A nanobody against a RelE/ParE family toxin

A lone tryptophan, set on a strand beside a largely helical surface, marks the binding site on this type II toxin-antitoxin system RelE/ParE family toxin. Hydrophobic residues surround it, and several acidic side chains lie along the helices. The structures and binding outcomes described here are all predictions, with no laboratory measurement behind them.

Target: MELVWSPVAVDELNAGADCIESELASPMAARRLVDSVVEKAQLFADALGAGMALRTLNGVDTGYRYMLSGNWMVFLKRYNGRALVVRVLCAKSDYMKTLFGEASG

Starting nanobody: QVQLQESGGGLVMTGGSLRLSCAVSGRTSDVYAVAWFRQAPGKEREFVSGMNLLINFPYSADSVKDRFTISRDKTKNTVYLQMNSLKPEDTAVYYCAALVRRHRLRSTSPSEYDYWGQGTQVTVSS

A model of the two together, with the target as the first chain:
Amino acid sequence: MELVWSPVAVDELNAGADCIESELASPMAARRLVDSVVEKAQLFADALGAGMALRTLNGVDTGYRYMLSGNWMVFLKRYNGRALVVRVLCAKSDYMKTLFGEASG
Amino acid sequence: QVQLQESGGGLVMTGGSLRLSCAVSGRTSDVYAVAWFRQAPGKEREFVSGMNLLINFPYSADSVKDRFTISRDKTKNTVYLQMNSLKPEDTAVYYCAALVRRHRLRSTSPSEYDYWGQGTQVTVSS
Repeated sequence: MELVWSPVAVDELNAGADCIESELASPMAARRLVDSVVEKAQLFADALGAGMALRTLNGVDTGYRYMLSGNWMVFLKRYNGRALVVRVLCAKSDYMKTLFGEASG
Repeated sequence: QVQLQESGGGLVMTGGSLRLSCAVSGRTSDVYAVAWFRQAPGKEREFVSGMNLLINFPYSADSVKDRFTISRDKTKNTVYLQMNSLKPEDTAVYYCAALVRRHRLRSTSPSEYDYWGQGTQVTVSS
């Protein structure tokens, strides 16, 4: 199916790659992050079973799916025959708060 | 070795439309994004609209996002800028530029772009 990126997710991936390049002094590691995230997002679009269900602590399905690239989580969903990359967030961040806002999720 | 060729500029009345083309040739596999910039007399070059080619992602300056649409034709290695509802303030030389840095998905800074076309004049008369 068609893969679509939110502007926020694109900027988050840029920021993640910049962080890796700065912290590790490694342009190659930054390129690998971008390539890995893009590849996993494409796999999600190409294979209906791809991605893990994102659930609350109580087991409630949030409607998001996710994939991992190192310490980075790629949050995705499918709708209207399209795959959407919604966010790209560090796995150590409070990503539930970022995804669902100030209300505790 | 990436070459960019703009076309489609010209003179148009206020409220009119133009479609600019940027043909990309050479080592096109190295090109990550193509963007349009413009430069009016006495002003610095400013970002207009861009397209990341790896993820097919369009992005535009807030000032034009409601009037300008960027698109691509993969078979022709060409990026288009459809400019509608043109205003005299849009009068400028329009340049296309190519970004070859792999990890940067989009940028609005001219310094991030490695290859530039020669420019095409757009003149909007009142």

Numbering runs sequentially along each chain, not by an antibody scheme. In the starting binder's CDR2, L54, I55 and F57 cover target W5, S6, P7, V10 and V38. In CDR3, R102 rests on target R31, H103 hydrogen-bonds to target E21, and L105 lies against target V10, L13 and V34. Binder R104 and R106 form salt bridges with target D18 and D11, respectively. All mutations are in the binder, and each variant is compared with the parent, the best design so far.

(1) F57M with H103W ranks worse. Methionine gives up the phenyl ring's contact with target W5 and S6, while tryptophan lies along the helix without histidine's hydrogen bond to target E21. Either loss could be responsible.

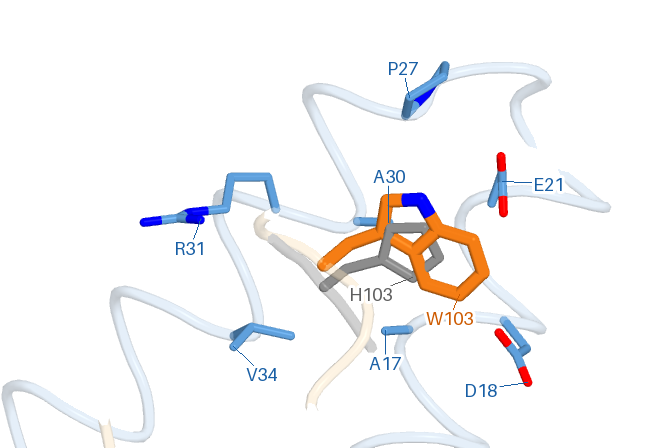
H103W near target A17, D18, E21 and A30, with the old side chain gray, the new one orange and target residues blue. Dashes in these pictures mark polar contacts in a single prediction; the text counts only contacts that most of the models share.

(2) F57L with R106K is less likely to bind, by the model, and has no reliable placement. Both mutations are conservative, which suggests that the aromatic ring near target P7, the guanidinium group at target D11, or both are hard to replace.

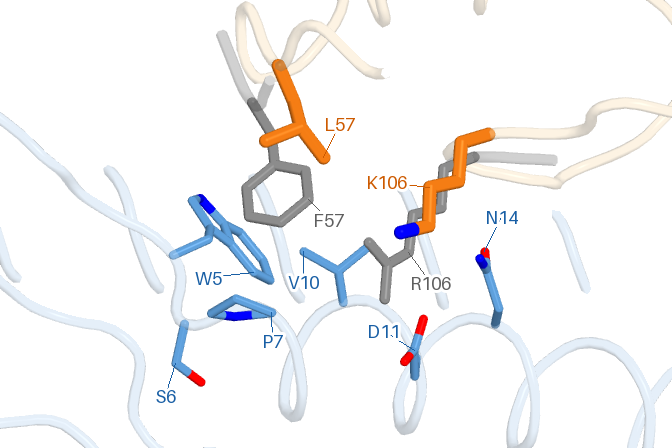
R106K and F57L with target W5, P7, V10, D11 and N14.

(3) V31D, H103D and S111E together rank better, and this variant becomes the parent. Binder D103 touches target A30 and R31, but trades the hydrogen bond to target E21 for a close approach of like charges. The other mutated positions make no lasting contact, so the interface does not readily explain the gain.

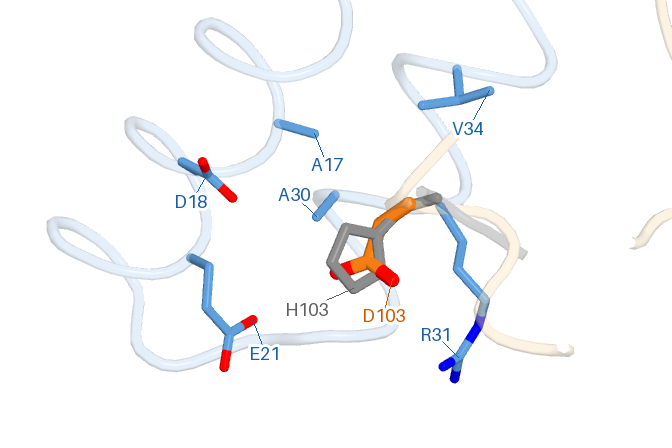
H103D among target E21, A30 and R31.

(4) R102Q, R104E, L105M and R106Q give what is expected to be a far weaker binder, with an uncertain pose. The parent's arginines pair with target D35, D18 and D11. Removing them, and putting an acid opposite D18, probably destroys this charge complementarity.

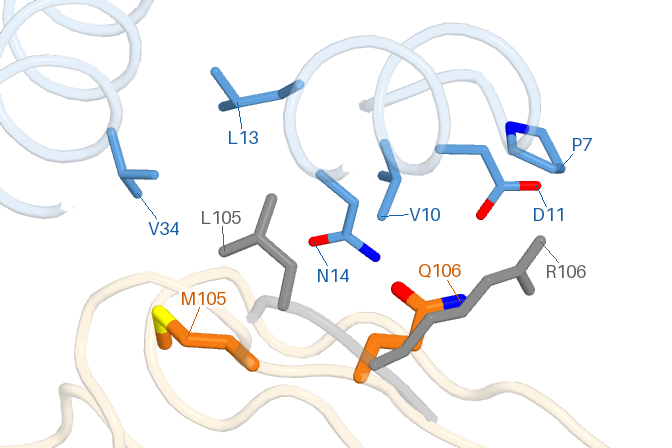
R106Q and L105M laid onto the parent's pose, near target V10, D11, L13 and N14.

(5) L54Y with P58T is expected to be a stronger binder, and both mutations are carried forward. Tyrosine keeps leucine's contact with target V38 and adds a hydrogen bond to target D35. That bond may help, but so may replacing the loop's proline, although position 58 has no steady contact.

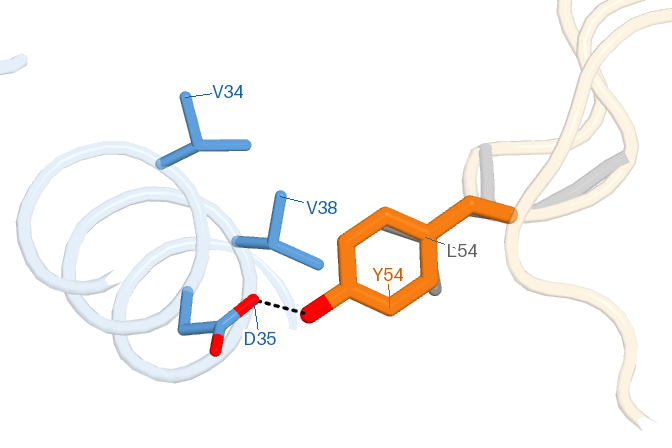
L54Y beside target V34, D35 and V38.

(6) The variant with Y54N, I55Y, D103I and R106F ranks far worse. Binder N54 loses target V38, and Y55 leaves target W5 while gaining hydrogen bonds to target D35. Binder I103 adds nonpolar contact, but F106 cannot form the salt bridge to target D11, and R102 loses its own to D35. The losses apparently outweigh the gains.

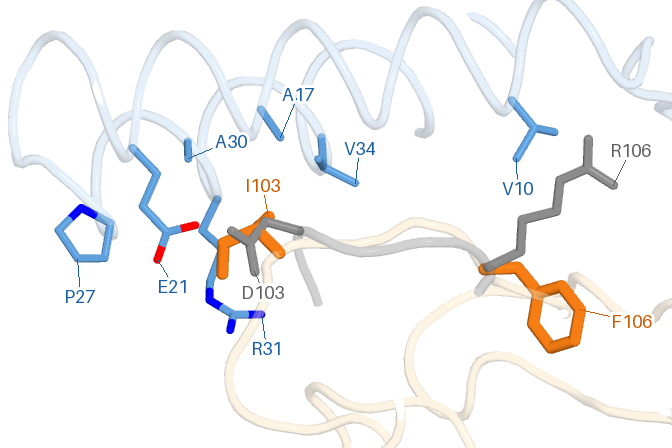
D103I and R106F with target V10, A17, A30 and R31.

(7) N56A with V100P ranks worse. Neither position engages the target consistently, before or after, so contacts offer no explanation. Proline may restrict the CDR3 backbone unfavorably.

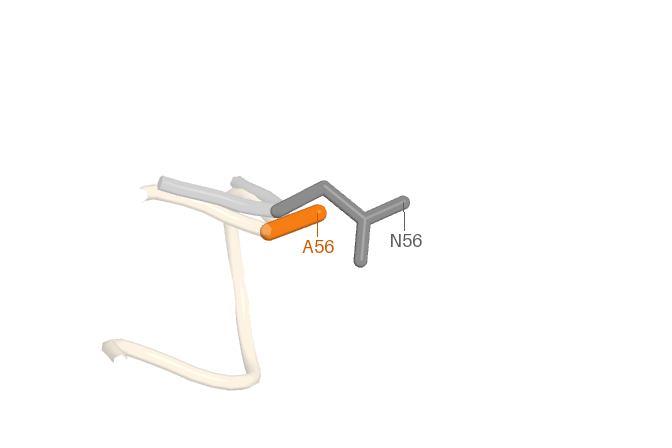
N56A, with no target residue close enough to be drawn.

(8) Y54L, F57I, D103H and R104Y make binding far less likely, by the model. Histidine regains its hydrogen bond to target E21, but L54 loses the one to target D35, I57 no longer reaches target W5 or P7, and Y104 touches target D18 without a complementary charge. The lost ring and salt bridge are plausible causes.

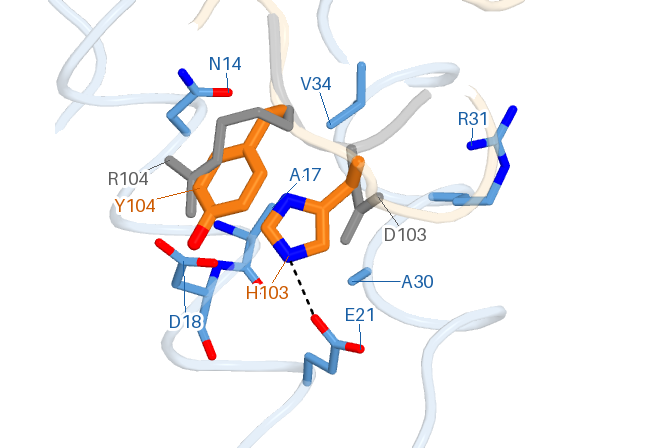
D103H and R104Y near target N14, A17, D18 and E21.

(9) With Y54L, V100L, D103H and S109R, the design is expected to be a weaker binder. Histidine hydrogen-bonds to target D18 and E21, yet binder positions 54 and 102 lose their polar links to target D35, and R106 releases target V10 and N14. Positions 100 and 109 stay out of steady contact. A local gain seems to be offset elsewhere.

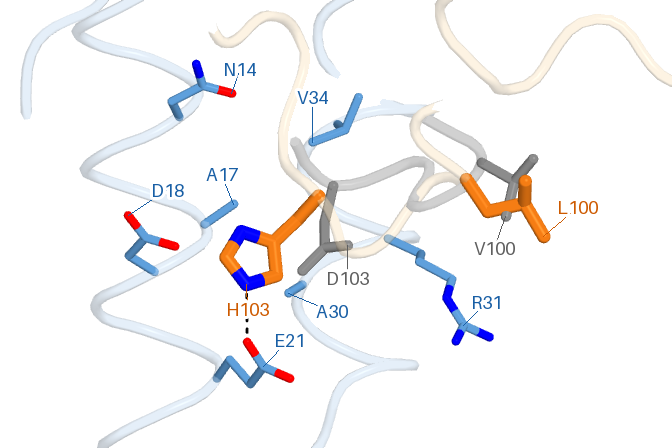
D103H and V100L with target A17, D18, E21 and A30.

(10) R101I, D103N, R104G and L105F rank far worse. The binder shifts, with F105 still on target V10 and L13 and N103 hydrogen-bonding to target D18 and E21. Glycine removes the salt bridge to D18 and may loosen the loop, while binder R102 and F57 part from target D35 and W5.

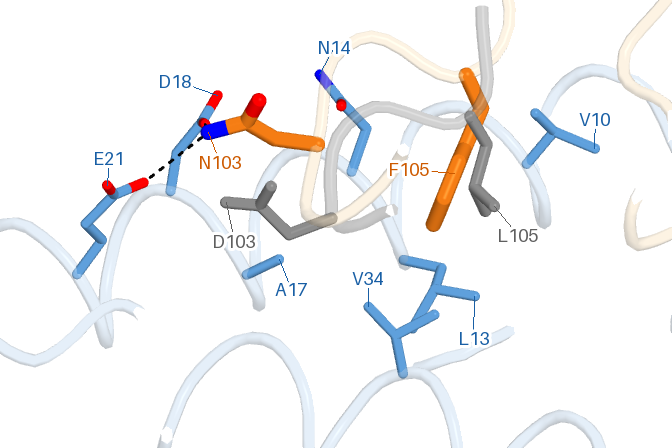
D103N and L105F with target V10, L13, D18, E21 and V34.

(11) Combining Y54L, T58P, L99N and D103H lowers the modelled likelihood of binding. Histidine again bonds to target D18 and E21, leucine cannot keep the bond to target D35, and positions 58 and 99 make no lasting contact. Extra hydrogen bonds at position 103 do not guarantee a better design.

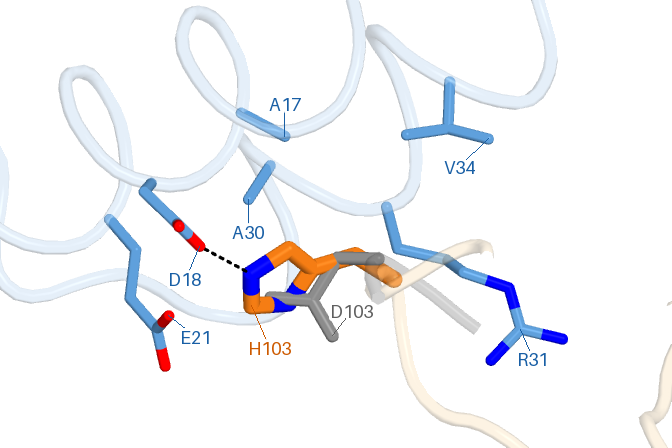
D103H beside target D18, E21, A30 and R31.

(12) A33I, Y54L, L99D and E111S rank better and give the new parent. Leucine keeps target V38, so tyrosine's hydrogen bond is dispensable here, as is the contact that binder F57 loses with target W5. Binder R104 now lies along target A17 and D18 and gains a salt bridge to target E21. The mutations at 33, 99 and 111 lack steady contacts but may help position CDR3.

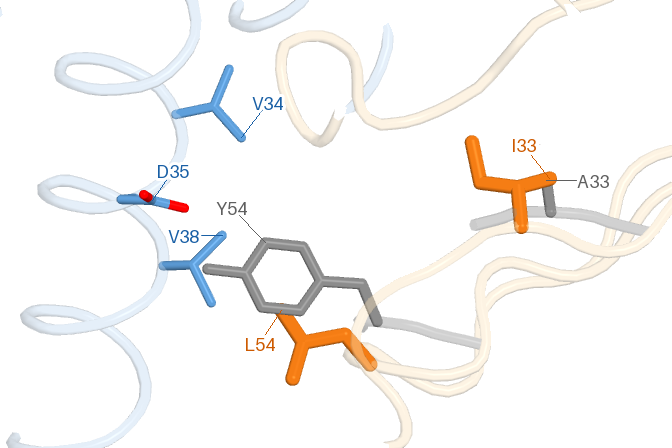
Y54L and A33I with target V34, D35 and V38.

(13) F57M with D103W is expected to be a far weaker binder. Methionine loses target P7. Tryptophan spreads over target A17, D18 and E21, where binder R104 loses its newly gained contacts, suggesting that the large ring crowds out its neighbor.

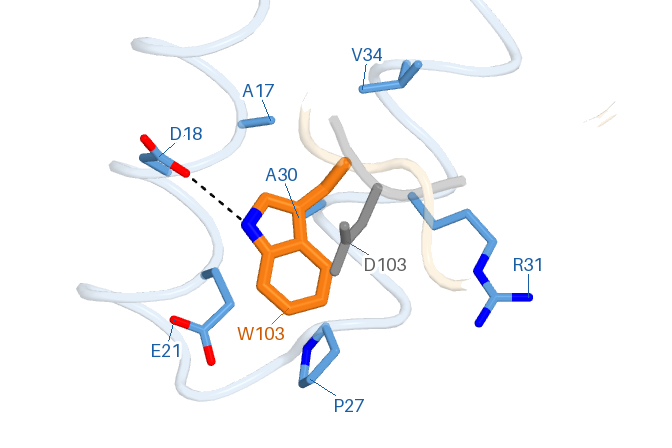
D103W among target A17, D18, E21, A30 and R31.

(14) R101D, D103L and R106Y rank worse. Binder D101 gains a backbone hydrogen bond with target R31, and L103 moves from target A30 toward P27. Tyrosine keeps target V10 and N14 but offers target D11 a hydrogen bond in place of a salt bridge. That exchange, or reduced packing by binder R104, may explain the decline.

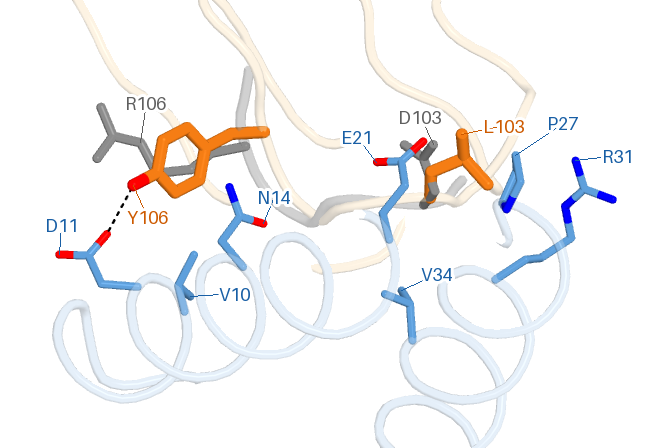
D103L and R106Y with target V10, D11, N14, P27 and R31.

(15) A variant carrying F57Y, R102K, L105R and R106S is far less likely to bind, by the model. It docks differently, with binder K102 and R105 pairing with target D46 and E39. A charge is probably unwelcome on the hydrophobic patch that L105 occupied, and serine cannot replace arginine's salt bridge to target D11.

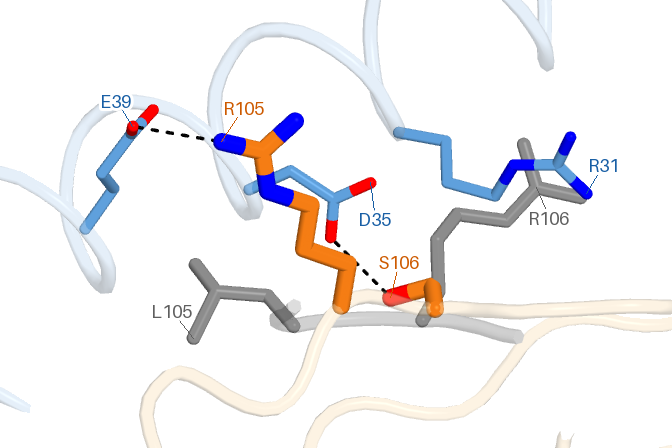
L105R and R106S near target R31, D35 and E39, with the parent laid onto the new pose.

(16) R102H, D103E and L105R rank far worse, and no dependable pose emerges. In the parent's arrangement, arginine would face nonpolar target W5, V10, L13 and V34. Histidine, shorter and mostly neutral, would probably also be a poorer partner for target D35.

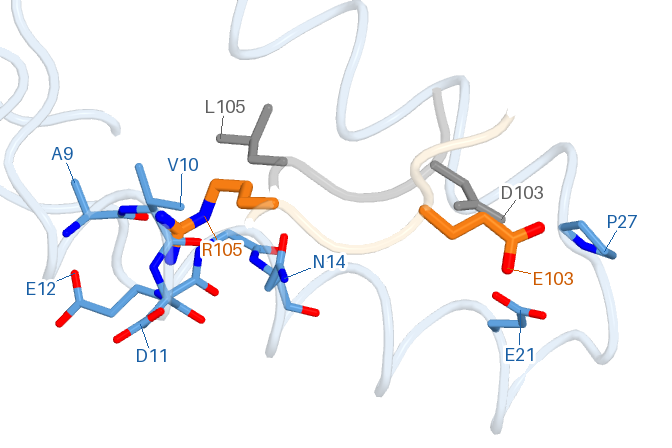
L105R and D103E laid onto the parent's pose, near target V10, L13, N14 and E21.

(17) A far weaker binder is expected from F57W, D103Y, L105I and R106L. Binder W57 reaches target W5 as I105 loses it, and Y103 moves toward target P27. Leucine at 106 only grazes target N14, giving up the backbone bond there and the salt bridge to target D11. Added aromatic bulk does not appear to compensate.

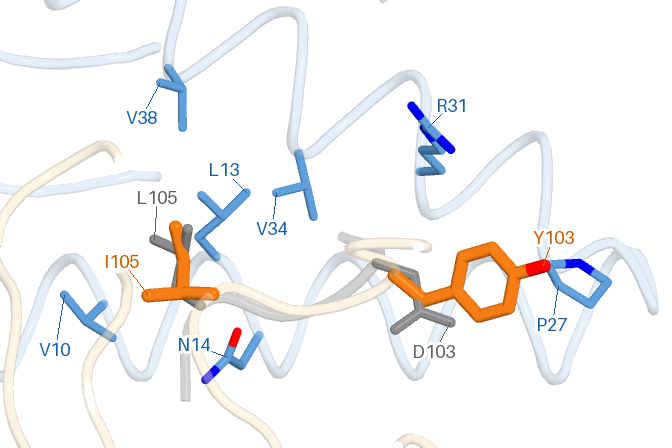
L105I and D103Y with target V10, L13, P27, R31 and V34.

(18) I55S with D103N ranks far worse. Asparagine keeps target A30 and R31 and removes the like-charge pairing, so suspicion falls on serine. Small and polar, it abandons target V38 and scarcely reaches target W5, while nearby binder F57 loses target P7.

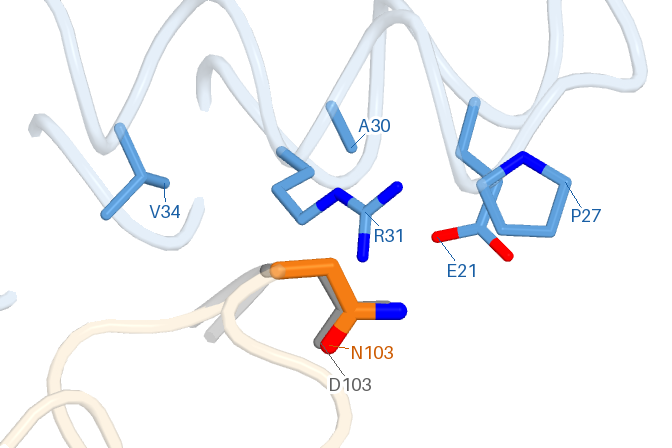
D103N beside target E21, A30 and R31.

(19) I55L, D103V and R106F leave the design far less likely to bind, by the model. Leucine keeps target V38 but misses W5, hinting that shape matters at position 55. Valine exchanges target A30 and R31 for P27, and phenylalanine forfeits the salt bridge to target D11. Binder F57, R104 and L105 also lose some packing.

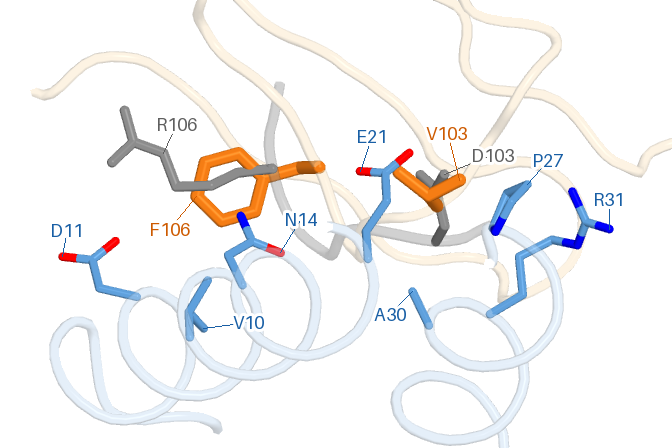
D103V and R106F with target V10, D11, N14 and P27.

The best design overall is variant 12, which ranks far better than the start and has a confidently predicted interface. It carries V31D, A33I, P58T, L99D and H103D. Only the last of these is in steady contact with the target, and none is tested alone.

Final nanobody: QVQLQESGGGLVMTGGSLRLSCAVSGRTSDDYIVAWFRQAPGKEREFVSGMNLLINFTYSADSVKDRFTISRDKTKNTVYLQMNSLKPEDTAVYYCAADVRRDRLRSTSPSEYDYWGQGTQVTVSS

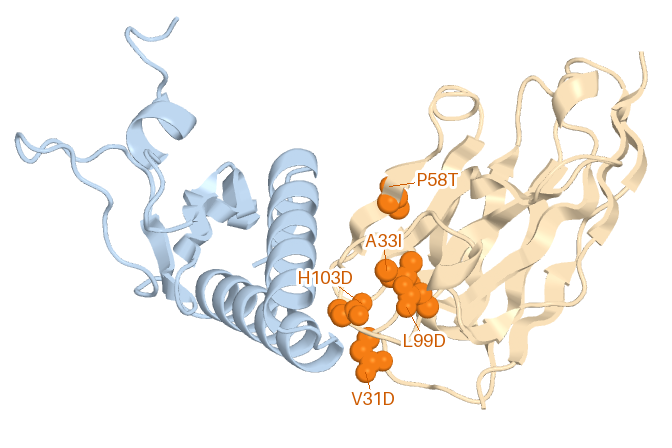
The final complex, with the target pale blue, the binder pale orange and side chains that differ from the start as orange spheres.

The predictions favor a binder that combines fitted hydrophobic side chains with positive charges facing the target's acids. Binder I55 covers target W5 and V38, F57 covers target P7 and V10, and L105 sits among target W5, V10, L13 and V34. Position 54 accepts leucine or tyrosine against target V38. Arginines at 102, 104 and 106 pair with target D35, D18/E21 and D11, respectively, while the backbone at 105 and 106 hydrogen-bonds to target N14. At 103, the best designs carry a compact aspartate despite its closeness to target E21.

Because the mutations come in groups, the cautions are inferences. The predictions disfavor replacing those arginines, putting a charge at 105 or a small polar residue at 55, exchanging the phenylalanine at 57, and crowding R104 with a bulky residue at 103.